# Fitting a nanobody to IrpA

The target is iron-regulated protein A (IrpA) from Synechococcus elongatus, or possibly one domain of it: LITNQTIQGFVDQVVVPSYVSVAAGATQLEQALQTYQQAPTAANLEAARQAWRVARDRWEQTECFAFGPADSEGFDGAMDTWPIDRQGLKTAAAQPVEQREDSRKGFHAIEELLFAATEPTLSDRQHLVILATDLTKQAQGLVTRWQQASDQPAYRSVLLSAGSTDSAYPTLNAAGTEIVQGLVDSLSEVASEKIGGPLETQEPDRFESFVSRNTLSDLRNNWTGAWNVYRGQRSDGVAAGSLQQRLQQQHPVIAQQLDQQFATARQALWAIPEPIETNLASPRGKVAVLTAQTAIAAVSDTLERQVLPLVQ

The starting binder is a nanobody of 124 residues: EVQLVESGGGLVQPGGSLRLSCAASGFTFDSYAMGWFRQAPGQEREFVALISRSGGSTDYSDSAKGRFTISRDNAKNTVYLQMNSLKPEDTGVYFCAAKRGYKYYPTSASYDYWGQGTQVTVSS

Folding the sequences together gives this model.
């Protein structure tokens, strides 16, 4: 099922461009926050808030391939730990960011200072720049770890050399297992945790991006990231050698089922009334959220029960 | 079947140290983030520490920071909690928990599997 072309497309058409896009978004957020600090106008606040949402969109499309350096070298923790330590964040401004717990930095720390109040204080604006500079450093570091060798090989090279003694992946199927498992884990987490937690408890502040009301965008971007990995590219169409194309050729019934399940999940996610955080309580909102949860779980279940055995 | 088995609890004087271990079986250990939670009598389970599936990221509750260290050995399917400078407030049953995937959460509702717990008592 998995070929060298499959792995190369995944890395070069999806993963690396996605992380480059995240780093560009983090840089733009940092610049917007610097401008806001220097000139704290309503327009500059809105620009900074929009830059955060753009960077967040890009980051949330990377969740299903957060294996390797994102995990082992702490980038995911530094960038995306939630919940944050709100009280510790207030006192952390004097603490060097590189010495902080993950719960006092990253996207959600920036979210808290940027969105929780009608407008940030002078101290908040200074702190936001520090946080955004660190976020940019982490995002750029993750790109570097995928593209450049140092005391460890570039992670691109680790995946592209699957089946050789130079790779952590002793076979093509080992690399394929990691890719498919990433899809399963990301989509299962969306269904069971990101939607399931708030839905079960009926507590809207259990939505990850409650403070900015950005959770629905996060979920839609999680779907988009998984869809891009399945198709082997970020643009419209189906990439040659992609998981989708290989399944269409070798297991067309499974491929048709997955294609339909992805489409159904997309339709259900985009049908949720915005913002998800305030619409969870209404009967219509609750039905829409439950429908999306079920549809996303179905994609993850098919990937786990029918596709994962084919790469093992 | 999935099993998480905690050990290393006991009675210790204030200021002392303990190392908790949690041996895991029945699942692919390195696909799971691991956490430690504790429960005092009459209280809800509270977050203590978590560690990502590879060990690259950790986080701690305010009460644990600077005193406790979570670690894991994926070759031995074991997660550890080194507890130093123990205080009477640390008394409780300590539970090991596992959550599949890349994202990890400091809330008990997020974890798929739980151990039976090990008692830690800090008393003069």
């Amino acid at each position: 099922l998995i070929t060298n072309q499959t792995i190369q497309g995944f890395v070069d058409q999806v993963v690396v461009p996605s992380y480059v896009s995240v780093a560009a978004g983090a840089t733009q957020l940092e610049q917007a926050l610097q401008t806001y600090q220097q000139a704290p106008t309503a327009a500059n606040l809105e620009a900074a808030r929009q830059a955060w949402r753009v960077a967040r969109d890009r980051w949330e499309q990377t969740e299903c391939f957060a294996f390797g350096p994102a995990d082992s070298e702490g980038f995911d923790g530094a960038m995306d730990t939630w919940p944050i330590d709100r009280q510790g964040l207030k006192t952390a401004a004097a603490q060097p960011v590189e010495q902080r717990e993950d719960s006092r930095k990253g996207f959600h720390a920036i979210e808290e200072l940027l969105f929780a109040a009608t407008e940030p204080t002078l101290s908040d604006r200074q702190h936001l720049v520090i946080l955004a500079t660190d976020l940019t450093k982490q995002a750029q570091g993750l790109v570097t770890r995928w593209q450049q060798a140092s005391d460890q090989p570039a992670y691109r090279s680790v995946l592209l050399s699957a089946g050789s003694t130079d790779s952590a992946y002793p076979t093509l199927n080992a690399a394929g297992t990691e890719i498919v498992q990433g899809l399963v884990d990301s989509l299962s987490e969306v269904a069971s945790e990101k939607i399931g937690g708030p839905l079960e408890t009926q507590e809207p502040d259990r939505f990850e991006s409650f403070v900015s009301r950005n959770t629905l965008s996060d979920l839609r971007n999680n779907w988009t990231g998984a869809w891009n990995v399945y198709r082997g590219q970020r643009s419209d169409g189906v990439a040659a050698g992609s998981l989708q194309q290989r399944l269409q050729q070798q297991h067309p019934v499974i491929a048709q089922q997955l294609d339909q399940q992805f489409a159904t999940a997309r339709q259900a996610l985009w049908a949720i009334p915005e913002p998800i955080e305030t619409n969870l309580a209404s009967p219509r909102g609750k039905v829409a959220v439950l429908t999306a949860q079920t549809a996303i779980a179905a994609v993850s279940d098919t990937l786990e029960r029918q596709v994962l055995p084919l790469v093992q | 079947e999935v099993q998480l088995v905690e050990s290393g609890g006991g009675l210790v004087q204030p200021g002392g140290s303990l190392r908790l271990s949690c041996a895991a079986s029945g699942f692919t250990f390195d696909s799971y983030a691991m956490g430690w939670f504790r429960q005092a009598p009459g209280q809800e389970r509270e977050f203590v520490a978590l560690i990502s599936r590879s060990g690259g990221s950790t986080d701690y509750s305010d009460s644990a920071k600077g005193r406790f260290t979570i670690s894991r050995d994926n070759a031995k399917n074991t997660v550890y909690l080194q507890m130093n400078s123990l205080k009477p407030e640390d008394t409780g049953v300590y539970f090991c928990a596992a959550k599949r995937g890349y994202k990890y959460y400091p809330t008990s509702a997020s974890y798929d599997y739980w151990g039976q717990g090990t008692q830690v008592t800090v008393s003069s």

The site is mostly helical and rich in acidic side chains, among them IrpA's Asp71, Asp80, Glu178, Asp185 and Glu189. It also takes in loops, one carrying the target's Trp82 and Pro83. Residues are numbered sequentially along each chain, with no antibody numbering scheme, and CDR1 to CDR3 are the nanobody's binding loops.

Every structure and outcome here is computed, and none comes from an experiment. Each round edits the best design so far, called the reference. The first reference is the starting nanobody, which the model cannot place reliably on IrpA.

## CDR1 and the middle of CDR3

Round 1 makes two CDR1 edits, Asp30Ser and Ser31Tyr, and comes out ahead in the prediction, becoming the reference. The nanobody now has a defined pose, with its Tyr31 resting against target Gln181, while its Ser30 makes no lasting contact. A ring offers more packing surface than serine, so the tyrosine is the likelier contributor, though the edits are not tested separately.

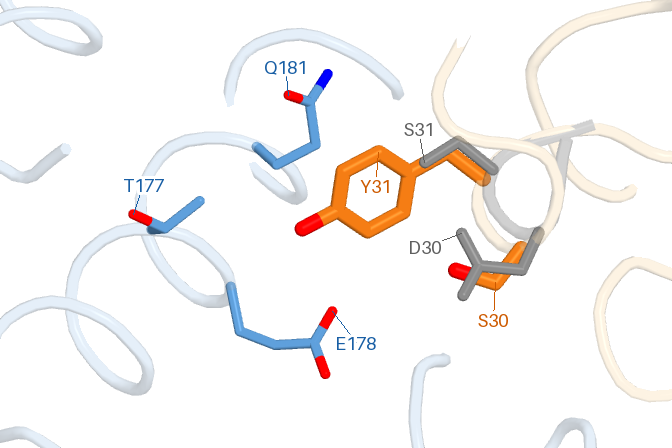
Ser31Tyr and Asp30Ser with target Thr177, Glu178 and Gln181, showing old side chains in gray, new ones in orange and target residues in blue. In every panel, a dashed line is a polar contact in that particular model; the description keeps to bonds found in a majority of the models.

Round 2 tries Lys103His in CDR3, which is predicted to be tolerated, ranking about level with the reference. The lysine forms salt bridges with target Asp80 and Glu208 and lies against Glu189, but sits near the target's positive Arg56. Histidine instead hydrogen-bonds to target Asp80 and Glu189 and touches Glu63 and Glu189, while binder Tyr105 loses its contact with that last residue. The new contacts seem to roughly offset the lost ones. The reference keeps lysine.

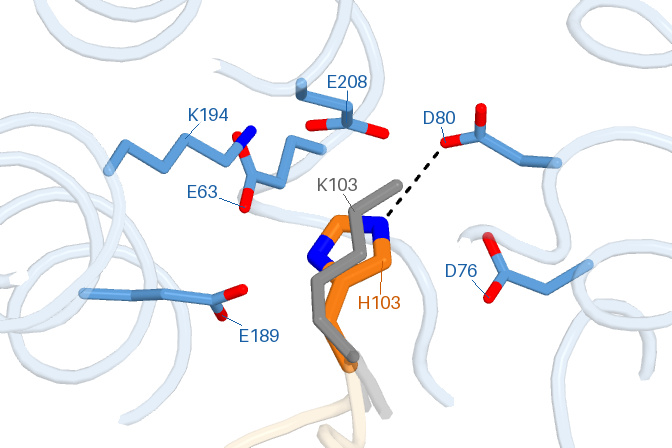
Lys103His among target Glu63, Asp80, Glu189 and Glu208.

## CDR2 and the surrounding acidic helices

Round 3 combines Thr28Ile, Ser54Tyr and Ser108Pro and ranks slightly better, so all three go forward. Binder Ser54 hydrogen-bonds to target Asp71 and the backbone of Ser72. Tyrosine gives up those side-chain bonds and lies against both residues, keeping its backbone bond to Asp71. Elsewhere, binder Gly56 gains a backbone bond to target Asp71, and binder Tyr31 reaches target Thr177. The other two edited positions make no stable contact, which points to position 54 without isolating it.

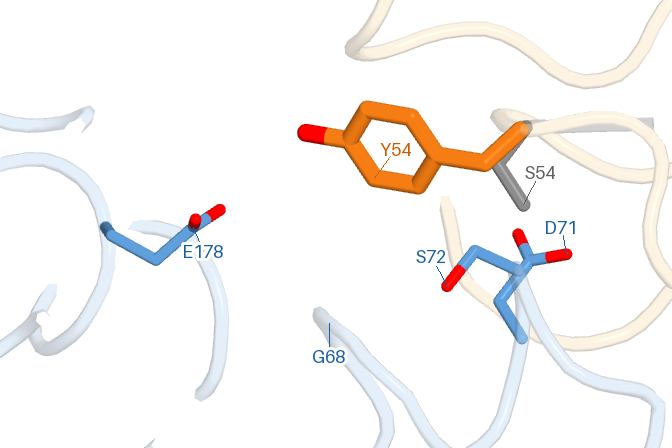
Ser54Tyr beside target Asp71, Ser72 and Glu178.

Round 4, with Ile28Thr, Ser57Lys and Thr107Glu, falls far behind in the prediction and is dropped. The model no longer settles on a pose. Of the replaced residues, only Ser57 meets IrpA, grazing its Asp71, Gly77 and Asp102. Lysine might seem suited to those acids, but it may be too long for the space. The new glutamate could also be repelled by this acidic surface.

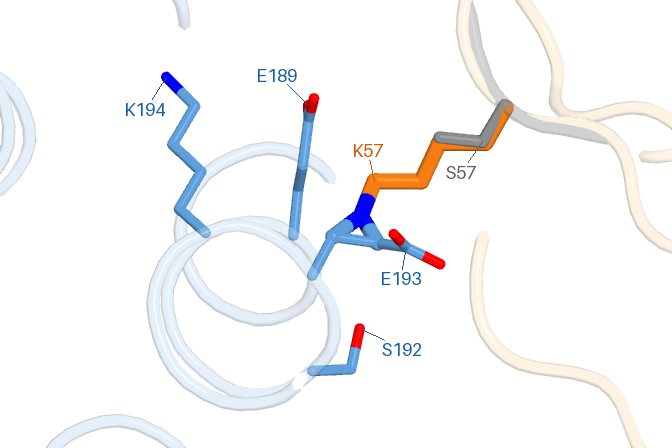
Ser57Lys, with the old binder laid onto the new pose and target Glu189, Ser192, Glu193 and Lys194 drawn.

In round 5, Arg53Lys and Arg100His make predicted binding weaker, and neither is kept. Binder Arg53 pairs with target Glu178 and bonds through its backbone to target Asp71. Binder Arg100, in CDR3, forms salt bridges with target Asp185 and Glu304. After the edits, the pose is uncertain. Lysine keeps the charge but lacks arginine's broad hydrogen-bonding tip, and histidine is shorter and mostly neutral, so either edit could be responsible.

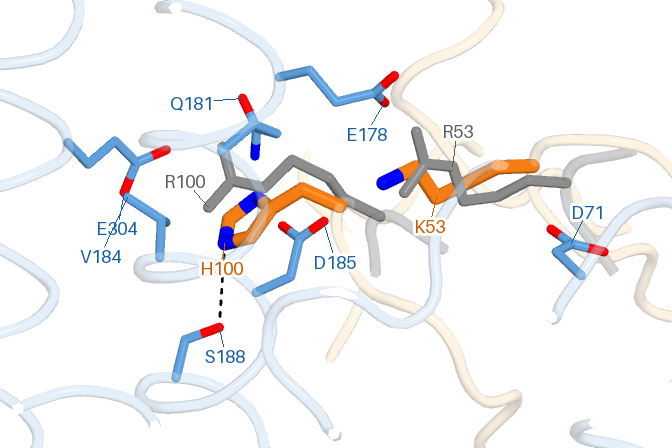
Arg100His and Arg53Lys with target Asp71, Glu178, Asp185 and Glu304.

## The flanks of CDR2

Round 6 pairs Ile28Thr with Leu50Arg, and the design ranks better, taking over as the reference. Neither position touches IrpA consistently, before or after, and binder Tyr31 loses its contact with target Thr177. The contacts do not explain this gain.

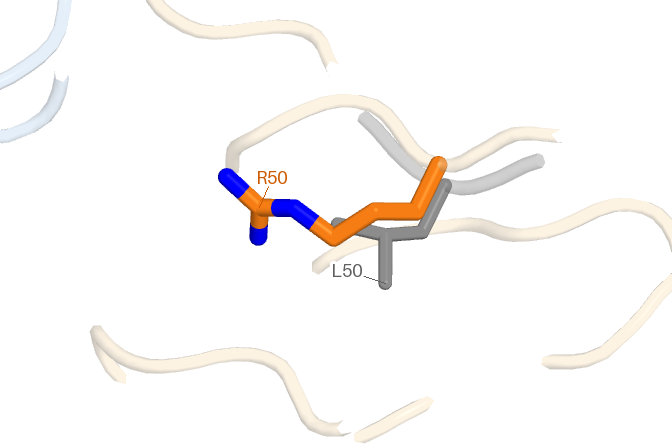
Leu50Arg, with no target residue close enough to be drawn.

Round 7 applies Arg50Leu and Ser57His and comes out slightly behind, leaving the reference unchanged. Binder position 50 still makes no regular contact. Where Ser57 only brushes the surface, histidine presses against target Gly77, Thr81 and Asp102 and hydrogen-bonds to the latter two. Extra contacts need not improve a design: the ring may fit awkwardly, or losing the arginine may outweigh them.

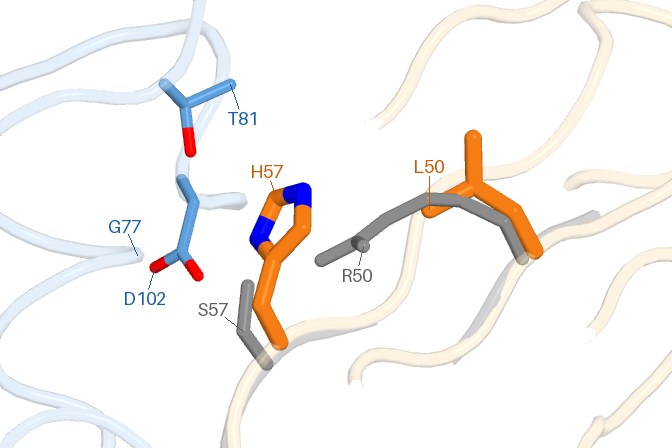
Ser57His and Arg50Leu with target Gly77, Thr81 and Asp102.

Round 8 brings Tyr31Asn, Ser57Gln and Ser110His, giving a design that is less likely to bind, by the model. The asparagine keeps tyrosine's contact with target Gln181 and adds a hydrogen bond. The glutamine meets target Gly77 and bonds to Thr81, and the histidine keeps serine's bond to target Glu193 while adding Arg206. However, salt bridges disappear between binder Arg53 and target Glu178, and between binder Lys65 and target Asp85 and Glu101. Those charge pairs may be worth more than the new bonds. The edits are set aside.

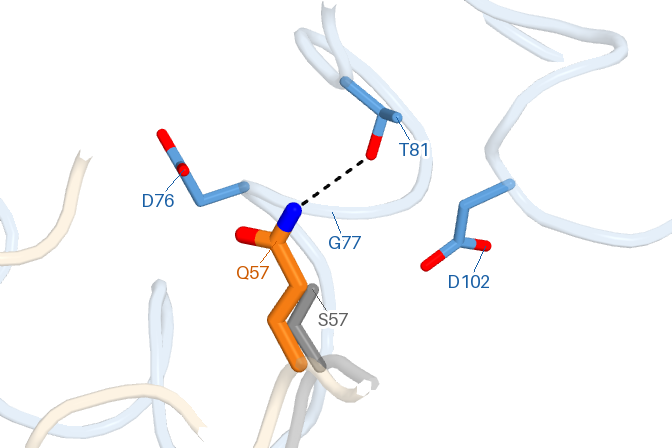
Ser57Gln beside target Asp76, Gly77, Thr81 and Asp102.

## CDR2 and CDR3 across the site

Round 9 introduces Tyr54Asn, Gly56Asp, Ser57Lys and Lys103Tyr, a set predicted to be very damaging. No reliable pose remains, and the reference stands. There, binder Tyr54 and Gly56 hold target Asp71 through backbone bonds, and binder Lys103 pairs with target Asp80. The edits put an acid beside an acid, remove that salt bridge and again enlarge the lightly touching Ser57. Any of these could contribute.

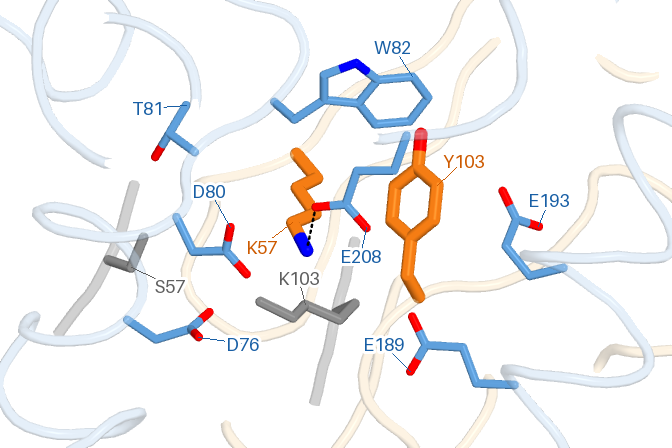
Lys103Tyr and Ser57Lys with target Asp76, Asp80, Thr81, Glu189 and Glu208.

Round 10 makes Ser30Asp, Arg50Leu, Tyr54Arg and Thr107Trp, and predicted binding is far stronger. This becomes the reference. The first two edits restore starting residues that have no stable contacts. Arg54 preserves tyrosine's contacts with target Asp71 and Ser72 and adds a salt bridge to target Glu178. Where threonine had no regular partner, Trp107 lies against target Trp82, Pro83 and Arg206, surfaces well suited to a broad aromatic ring.

Binder Ser57 also gains a bond to the backbone of target Gly77, while binder Ser110 loses its bond to target Glu193. The new charge pair and ring packing are plausible causes of the gain, but their shares cannot be separated.

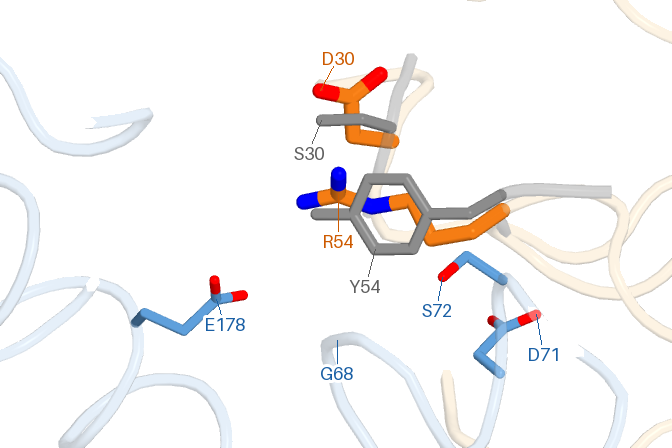
Tyr54Arg and Ser30Asp with target Asp71, Ser72 and Glu178.

With Ser52Arg and Tyr102Ile, round 11 ranks far worse and is discarded. Arginine replaces serine's hydrogen bond to target Asp71 with salt bridges to Asp71 and Asp76. Yet binder Arg53 and Arg54 lose their backbone bonds to Asp71, suggesting that the added bulk displaces the loop. Meanwhile, isoleucine keeps tyrosine's packing with target Cys64 and Asp185 but loses Glu63, Ala66 and Gly182, along with the hydrogen bond to Cys64's backbone. Both changes may hurt.

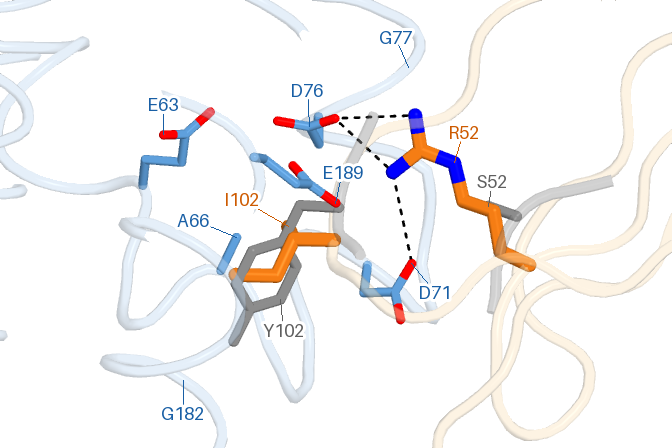
Tyr102Ile and Ser52Arg among target Glu63, Ala66, Asp71, Asp76 and Gly182.

## CDR3 and the loop around target Trp82

Round 12 tests Ser57Gln with Trp107Tyr and comes out behind in the prediction, so neither goes forward. The smaller ring still touches target Arg206 but no longer reaches Trp82 or Pro83. Glutamine trades serine's bond to the backbone of target Gly77 for packing there and a bond to Thr81. Binder Arg53 and Gly56 also lose backbone bonds to target Asp71, and binder Lys65 loses its salt bridge to target Asp85.

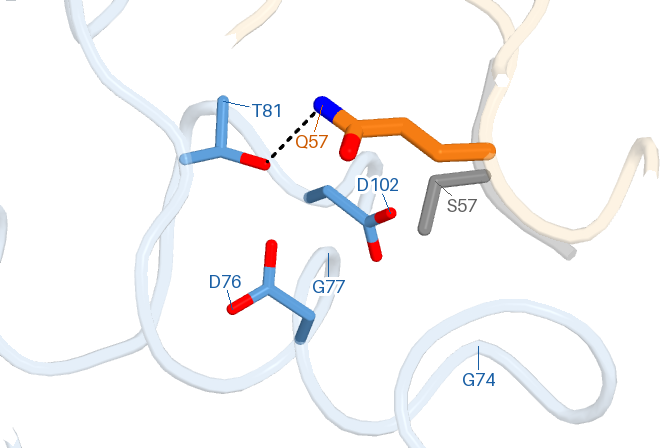
Ser57Gln with target Gly74, Gly77, Thr81 and Asp102.

Round 13 joins Tyr31Trp to Trp107Tyr, and the ranking is essentially unchanged, so the reference stays. Binder Tyr107 again touches only target Arg206, while binder Trp31 extends from target Gln181 to Glu178. CDR3 contacts also shift: its backbone bonds to target Glu189 are lost, but binder Tyr105 now bonds to that residue and binder Lys103 pairs with target Asp76. Either glutamine was the main cost in round 12, or the new contacts here compensate for the smaller ring.

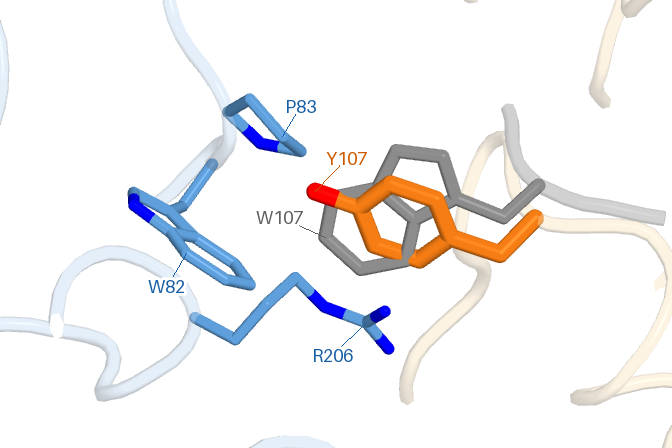
Trp107Tyr beside target Trp82, Pro83 and Arg206.

Round 14 makes Tyr102Ser, Tyr105Ser and Trp107Ser, leaving the nanobody far less likely to bind, by the model. In the reference, Tyr102 nestles among target Glu63, Cys64, Ala66, Gly182 and Asp185. Binder Tyr105 lies against target Trp82 and Glu193, and binder Trp107 meets the same tryptophan. With serines, no dependable pose emerges. The rings appear important as a group, and the reference retains them.

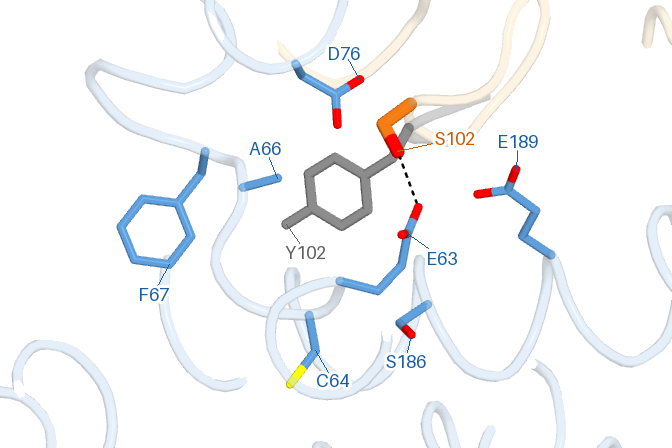
Tyr102Ser among target Glu63, Cys64, Ala66 and Glu189.

## The whole interface

The best design is the one from round 10: EVQLVESGGGLVQPGGSLRLSCAASGFTFDYYAMGWFRQAPGQEREFVALISRRGGSTDYSDSAKGRFTISRDNAKNTVYLQMNSLKPEDTGVYFCAAKRGYKYYPWPASYDYWGQGTQVTVSS

It ranks far better than the start, and its interface is predicted with confidence. Its net edits are Ser31Tyr, Ser54Arg, Thr107Trp and Ser108Pro, the last with no evident role in contacting IrpA.

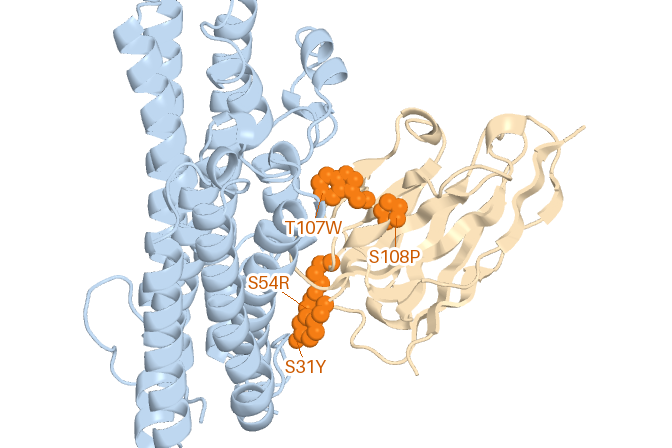
The final complex, with IrpA in pale blue, the nanobody in pale orange and side chains that differ from the start as orange spheres.

The predictions favor positive charges placed where they can reach particular acids. Binder Arg54 pairs with target Glu178, and binder Arg100 with target Asp185 and Glu304. Framework Lys65 reaches target Asp85 and Glu101. Binder Lys103 meets target Asp80 and Glu208, although histidine is tolerated there.

They also favor aromatic rings at binder positions 31, 102, 105 and 107, with some latitude in ring size when 31 and 107 change together. In CDR2, they prefer small residues at 52, 56 and 57, which probably let the loop's backbone sit close to target Asp71.

The changes to avoid, judging from combined edits, are enlarging those small residues, replacing Arg53 and Arg100 together, and stripping CDR3 of its rings. Even on this acidic site, the predictions do not favor a new salt bridge that comes with the loss of backbone bonds and close packing.